The target is a FolB domain-containing protein from Campylobacterales.

Target sequence: MPYTITIEALQLEAVIGVLDAEREKEQPVTAECEIVYERGEDDVIVDYALVAAMIVDMLKKGQYFLLEDALSEIVEAIKASYPVITAVRLKLCKPQILQNCNVCVEKSIKY

Starting nanobody, numbered sequentially along the chain: QVQLQESGGGLVQAGGSLRLSCAASGGDFKPFGMAWFRQAPGKAREFAAGINWFTGAADYEDSVKGRFTISRDNAKNTMYLQMNSLKPEDTAVYYCAALKQYVGDLWYYPSAYNYWGKGTQVTVSS

Predicted complex (target, then binder):
């Protein structure tokens, strides 16, 4: 029986994007992550606190130009850290880049 | 399983340079990060430099900042440490280590690391 971990409303600031202003100053980024895993016997546990911290750390240190690159690298790191994961969905948003909408990009992979 | 092999150590005069390499072999190697630790005679093993394997982001112990540069080549599964302006206090055995999972700030500590090389001696003479 699979279980799903949901990390919702993860908030941080990071340098992300291609615009000159985006390269010079951190902006708000929000993240949502879903992780599907099969509960095995007493071995590997998906530590959702460490996953959330990893997402924040990679975004702050990676200084990505494209949300798509951040998504690809972070999803790969999550799966590599916890092989029992069978699916990952990660959504990253720039809530302040446009005046009247929330811009998000999402990556979803099944293993 | 995964094996790490350091190379490039040796004897060098103060002010000189060395470049250390750490090649990984065996199995499907995909660490979260890699690091160089060093152990001077009579001292504990300490973090010198680390690199996130996915982003390439690096961090350094204060005494080596500006003199040491860590890098990696994902295609060759190899990490490097360029050591410039070497000082006698840099004399140590340098160990390559690999971290399998994100551990936050625990990555500065040897106990967080899953794989270790045998170490390579660096000796800096006056």
């Amino acid at each position: 029986m699979p279980y799903t971990i949901t990390i919702e409303a993860l908030q941080l600031e990071a340098v992300i994007g291609v615009l000159d202003a985006e390269r010079e100053k951190e902006q708000p980024v929000t993240a949502e992550c879903e992780i599907v895993y099969e509960r095995g016997e007493d071995d590997v546990i998906v530590d959702y606190a460490l996953v959330a911290a990893m997402i924040v750390d990679m975004l702050k240190k990676g200084q990505y130009f494209l949300l798509e690159d951040a998504l690809s690298e972070i999803v790969e790191a999550i799966k590599a850290s916890y092989p029992v994961i069978t699916a990952v969905r990660l959504k990253l948003c720039k809530p302040q880049i446009l005046q009247n909408c929330n811009v998000c990009v999402e990556k979803s992979i099944k293993y | 399983q995964v094996q790490l092999q350091e190379s490039g150590g040796g004897l060098v005069q103060a002010g000189g340079s060395l470049r250390l390499s750490c090649a990984a072999s065996g199995g499907d190697f995909k660490p979260f990060g890699m690091a160089w630790f060093r152990q001077a005679p009579g001292k504990a093993r300490e973090f010198a430099a680390g690199i996130n394997w996915f982003t390439g982001a690096a961090d350094y112990e204060d005494s080596v900042k500006g003199r040491f540069t860590i890098s990696r080549d994902n295609a060759k599964n190899t990490m490097y440490l360029q050591m410039n302006s070497l000082k006698p206090e840099d004399t140590a055995v340098y160990y390559c280590a690999a971290l399998k999972q994100y551990v936050g700030d625990l990555w500065y500590y040897p106990s967080a690391y899953n794989y270790w090389g045998k170490g390579t001696q660096v000796t800096v003479s006056s």

All structures and binding effects here are computed, not measured.

## Round 1: Phe32Lys and Tyr102Val

With Phe32Lys in CDR1 and Tyr102Val in CDR3, the nanobody looks like a worse binder than the starting baseline in the predictions. Originally, Phe32 rests on the target's Met54, Met58 and Ala77, and Tyr102 on its Leu50, Ala53, Met54 and Asp57. Both rings leave a largely greasy helical surface and no reliable pose emerges, but the blame cannot be divided.

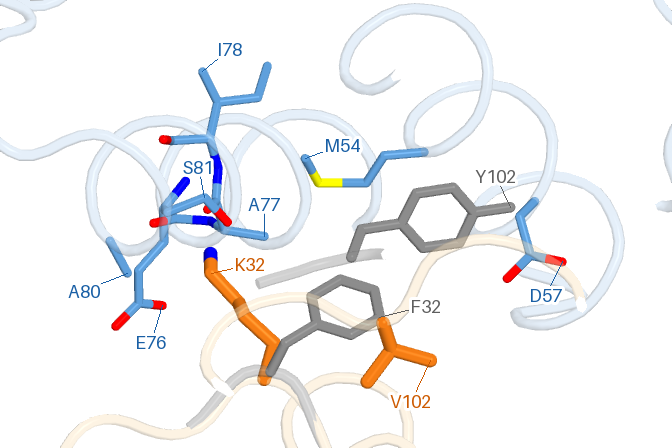
Phe32Lys and Tyr102Val laid onto the earlier pose, with old side chains gray, new ones orange and target residues, including Met54, Asp57 and Ala77, blue. Dashes in these pictures mark polar contacts in a single prediction; the description keeps to bonds found in a majority of the models.

## Round 2: Tyr102Val

Given Tyr102Val alone, the variant is expected to fall short of the baseline in binding. Again it cannot be placed with confidence. Valine is hydrophobic, but probably too short to cover the target's helix from Leu50 to Asp57 as the ring does.

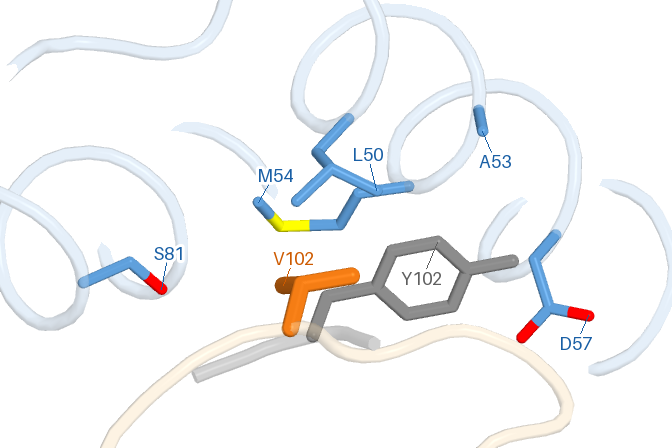
Tyr102Val laid onto the earlier pose, near target Leu50, Ala53, Met54 and Asp57.

## Round 3: Phe29Arg and Phe32Tyr

For Phe29Arg with Phe32Tyr, both in CDR1, predicted affinity is higher, so this becomes the baseline. Phe29 has no consistent partner, whereas Arg29 hydrogen-bonds to the target's backbone at Ala80 and Ser81 and lies against Ala80 and Pro83. Tyr32 keeps the old ring's contacts, while the binder's Gln101 loses its packing on Ser81. Arginine's new bonds are a plausible explanation, though neither replacement is tested alone.

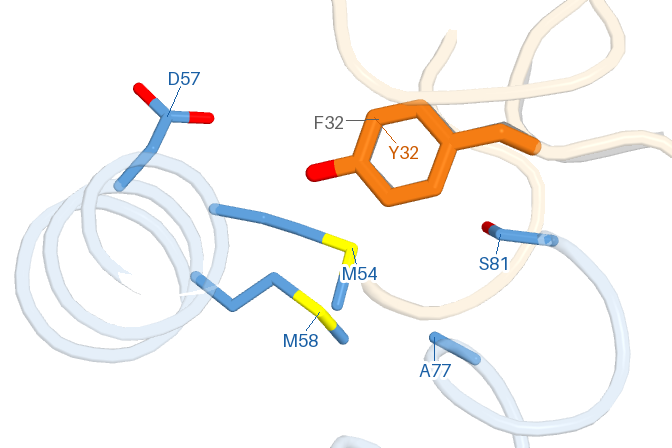
Phe32Tyr beside target Met54, Met58 and Ala77.

## Round 4: Tyr32Gln

The Tyr32Gln variant is predicted to be a much worse binder than the baseline. Tyr32 sits against the target's Met54, Met58 and Ala77, and with glutamine the pose becomes uncertain. Methionines pack well against aromatic faces, which a flexible polar amide presumably cannot imitate.

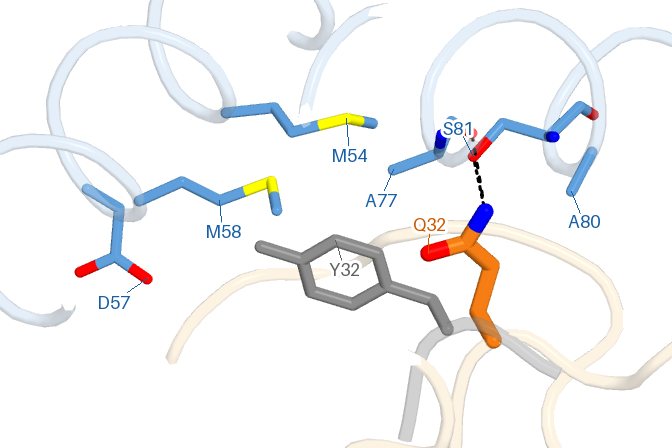
Tyr32Gln near target Met54, Met58 and Ala77.

## Round 5: Arg29Ser and Ala57Lys

Given Arg29Ser and, in CDR2, Ala57Lys, binding is expected to fall below the baseline's. Ser29 retains the contacts with target Ala80 but not those with Ser81 and Pro83. Ala57 only grazes target Lys61, while Lys57 packs against Lys61 and Gly62, and the binder's Thr55 loses Gly62. Either the shorter reach at 29 or two neighboring positive charges could be responsible.

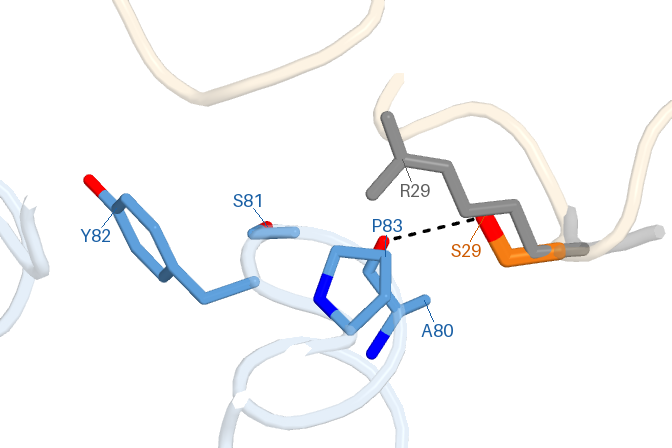
Arg29Ser beside target Ala80, Ser81 and Pro83.

## Round 6: Tyr102Leu

With Tyr102Leu, predicted affinity is far lower than the baseline's. The tyrosine here covers target Ala53, Met54 and Asp57, and leucine yields no dependable pose. Since it is larger than valine and still falls short, a flat ring seems to matter beyond simple hydrophobicity.

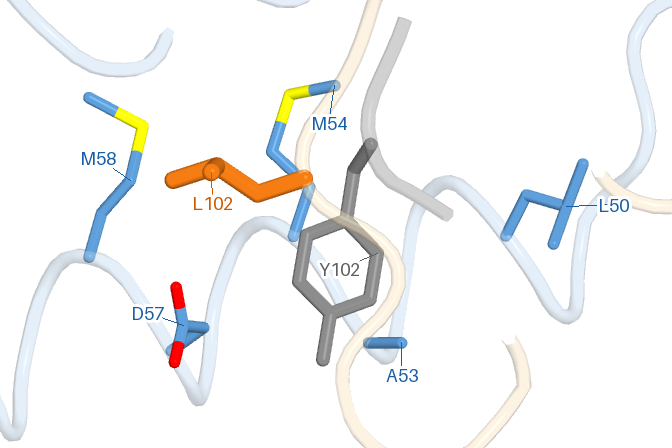
Tyr102Leu near target Ala53, Met54 and Asp57.

## Round 7: Phe54Val

Phe54Val, in CDR2, looks like a far worse binder than the baseline in the modelling. Phe54 spans two target helices, touching Met58 on one and Glu76 and Ala77 on the other. The valine variant has no convincing placement, perhaps because a small branched group cannot fill that space.

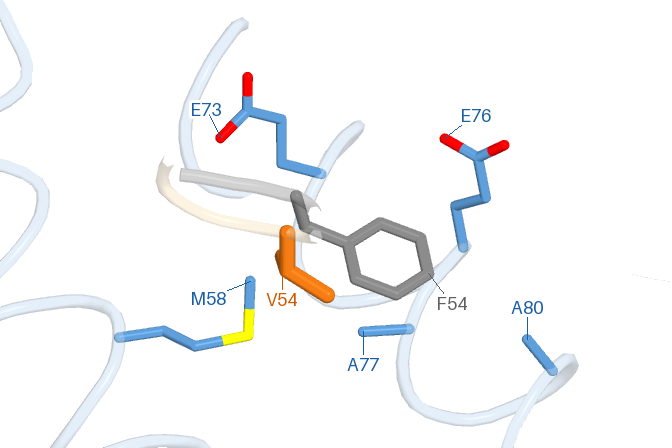
Phe54Val laid onto the earlier pose, near target Met58, Glu76 and Ala77.

## Round 8: Tyr102Trp

Given Tyr102Trp, the variant is expected to trail the baseline by a wide margin. Tyrosine's packing on target Ala53, Met54 and Asp57 gives way to an unresolved binding mode. Being aromatic is apparently not enough, and the double ring may be too bulky.

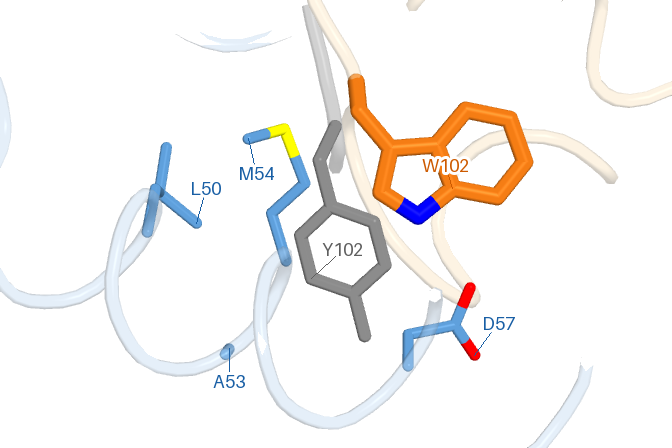
Tyr102Trp laid onto the earlier pose, near target Ala53, Met54 and Asp57.

## Round 9: Gln101Arg

For Gln101Arg in CDR3, computed affinity is higher, and the replacement is carried forward. Gln101 by now only brushes the target's Leu50, Ser81 and Tyr82. Arg101 hydrogen-bonds to the Ser81 backbone and packs against Ser81 and Tyr82. Backbone carbonyls at the end of a helix often lack partners, which would suit a long, positively charged donor.

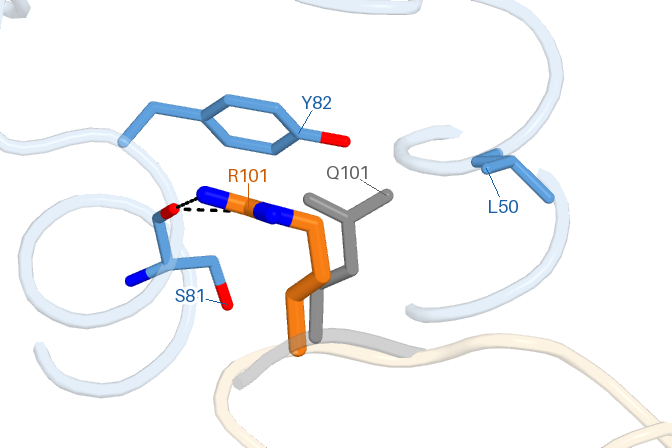
Gln101Arg with target Leu50, Ser81 and Tyr82.

## Round 10: Gly33Ala and Thr55Asn

The variant with Gly33Ala in CDR1 and Thr55Asn in CDR2 is predicted to be a better binder, and takes over as the baseline. Thr55 simply packs on target Met58 and Gly62. Asn55 packs on Met58 and Tyr64, and its amide appears well placed, with hydrogen bonds to Tyr64 and the Met58 backbone. The binder's Phe54 also trades Met58 for Ala80. Neither residue at 33 steadily touches the target, but alanine could stiffen the loop, so the credit stays unassigned.

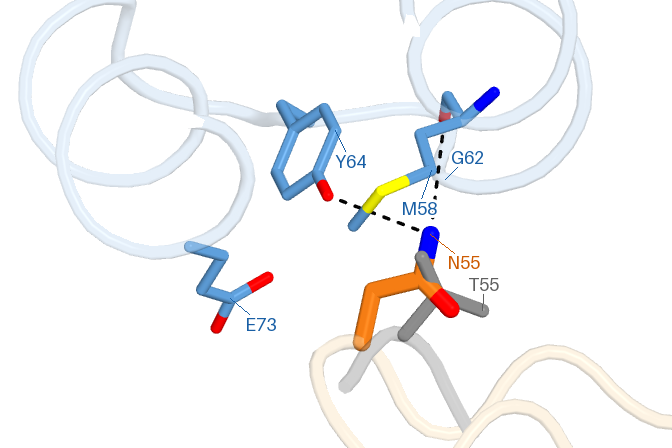
Thr55Asn with target Met58, Gly62 and Tyr64.

## Round 11: Tyr102Phe

Given Tyr102Phe, the variant is expected to roughly equal the baseline, which keeps its tyrosine. Phe102 holds on to target Ala53, Met54 and Asp57 and gives up only Leu50. Taken with valine, leucine and tryptophan, this suggests that a single six-membered ring is what counts and the hydroxyl adds little.

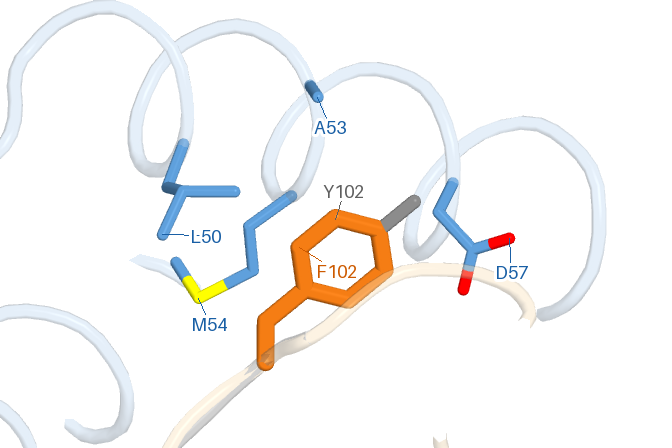
Tyr102Phe against target Leu50, Ala53, Met54 and Asp57.

## Round 12: Phe54Ile and Arg101Glu

With Phe54Ile and Arg101Glu, predicted affinity drops far below the baseline's. Phe54 has been resting on target Glu76, Ala77 and Ala80, and Arg101 on Ser81 and Tyr82, but the variant has no trustworthy pose. Isoleucine lacks the ring, and glutamate cannot donate a hydrogen bond to a backbone carbonyl. Either could account for the drop.

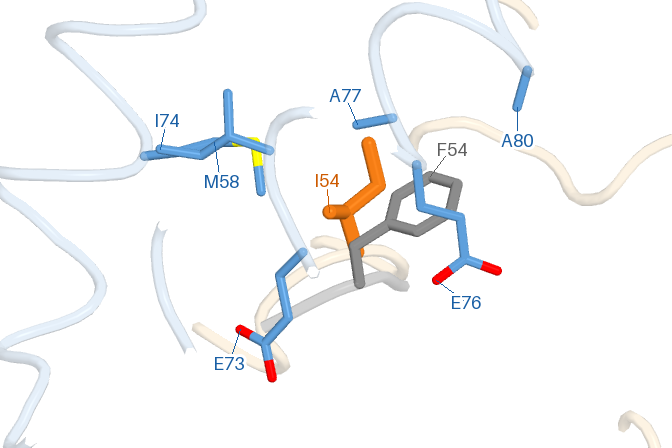
Phe54Ile laid onto the earlier pose, near target Glu76, Ala77 and Ala80.

## Round 13: Phe54Leu

The Phe54Leu variant looks, by prediction, like a much worse binder than the baseline. Without the ring over target Glu76, Ala77 and Ala80, the placement is again in doubt. Leucine is a common stand-in for phenylalanine, so this site probably depends on a broad, flat face.

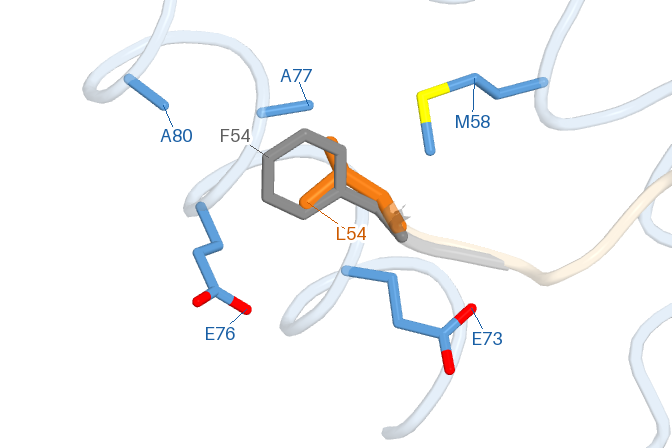
Phe54Leu laid onto the earlier pose, near target Glu76, Ala77 and Ala80.

## Round 14: Tyr32Phe and Asn55Thr

Given the reversions Tyr32Phe and Asn55Thr, the variant is expected to bind less well than the baseline. Phe32 keeps the same target partners. Thr55 returns to packing on target Met58 and Gly62 without asparagine's hydrogen bonds, while the binder's Phe54 loses Ala80 and its Ala57 loses Lys61. The contacts point toward position 55, though the tyrosine hydroxyl may matter too.

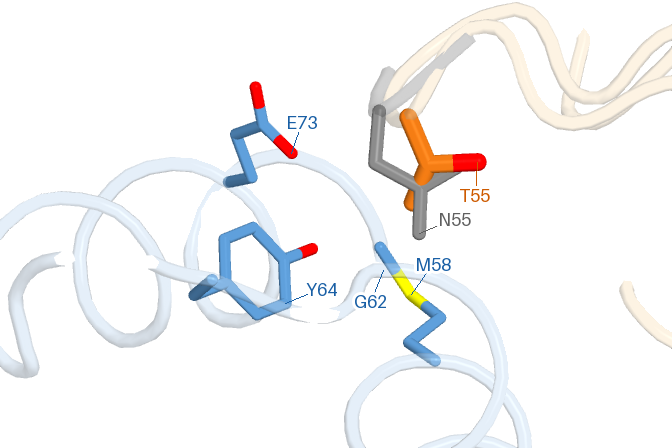
Asn55Thr with target Met58, Gly62 and Tyr64.

## Round 15: Tyr109Glu

For Tyr109Glu in CDR3, predicted affinity is higher, making this the new baseline. Neither side chain makes lasting contact with the target, so the contacts do not explain the gain.

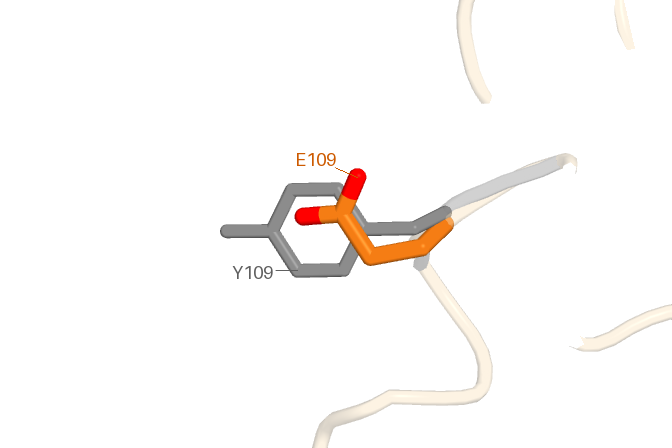
Tyr109Glu, with no target residue close enough to be drawn.

## Round 16: Tyr32Trp and Tyr102Asn

With Tyr32Trp and Tyr102Asn, the nanobody is predicted to be a far worse binder than the baseline. The two tyrosines flank target Met54, and no credible pose survives their replacement. Asparagine lacks the ring that 102 appears to need, so this says little about tryptophan at 32.

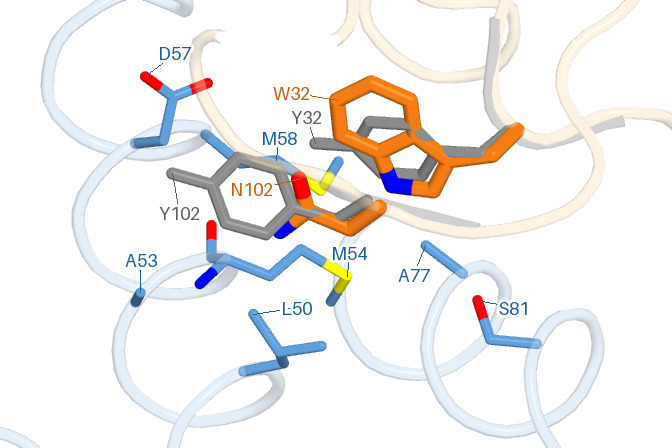
Tyr32Trp and Tyr102Asn laid onto the earlier pose, near target Met54, Asp57, Met58 and Ala77.

## The resulting design

The best design is the round 15 baseline, carrying Phe29Arg, Phe32Tyr, Gly33Ala, Thr55Asn, Gln101Arg and Tyr109Glu. It is predicted to bind far better than the start, with a confidently modelled interface.

Final sequence: QVQLQESGGGLVQAGGSLRLSCAASGGDRKPYAMAWFRQAPGKAREFAAGINWFNGAADYEDSVKGRFTISRDNAKNTMYLQMNSLKPEDTAVYYCAALKRYVGDLWYEPSAYNYWGKGTQVTVSS

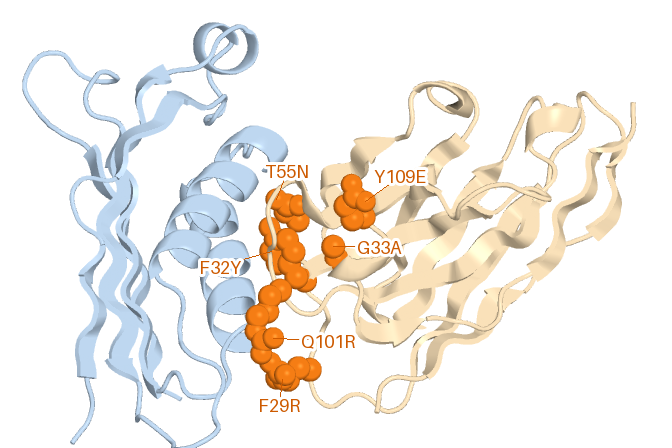
The final complex, with the target pale blue, the binder pale orange and side chains that differ from the start as orange spheres.

The predictions favor three aromatic rings on the target's helices. Binder position 32 takes tyrosine or phenylalanine against Met54, Met58 and Ala77. Position 54 wants phenylalanine over Glu76, Ala77 and Ala80, and 102 accepts tyrosine or phenylalanine along Ala53, Met54 and Asp57.

Around these rings, they favor hydrogen-bond donors that reach the target's backbone: Arg101 to Ser81 and, on evidence from paired replacements, Arg29 to Ala80 and Asn55 to Met58, with Asn55 also bonding to Tyr64. The binder's Lys30 forms a salt bridge with target Glu76 but is never varied. Glu109 is favored without an evident contact.

The predictions argue against aliphatic substitutes at 54 or 102, tryptophan at 102 and glutamine at 32. Serine at 29, lysine at 32 or 57 and glutamate at 101 are also suspect, though each appears only alongside another replacement.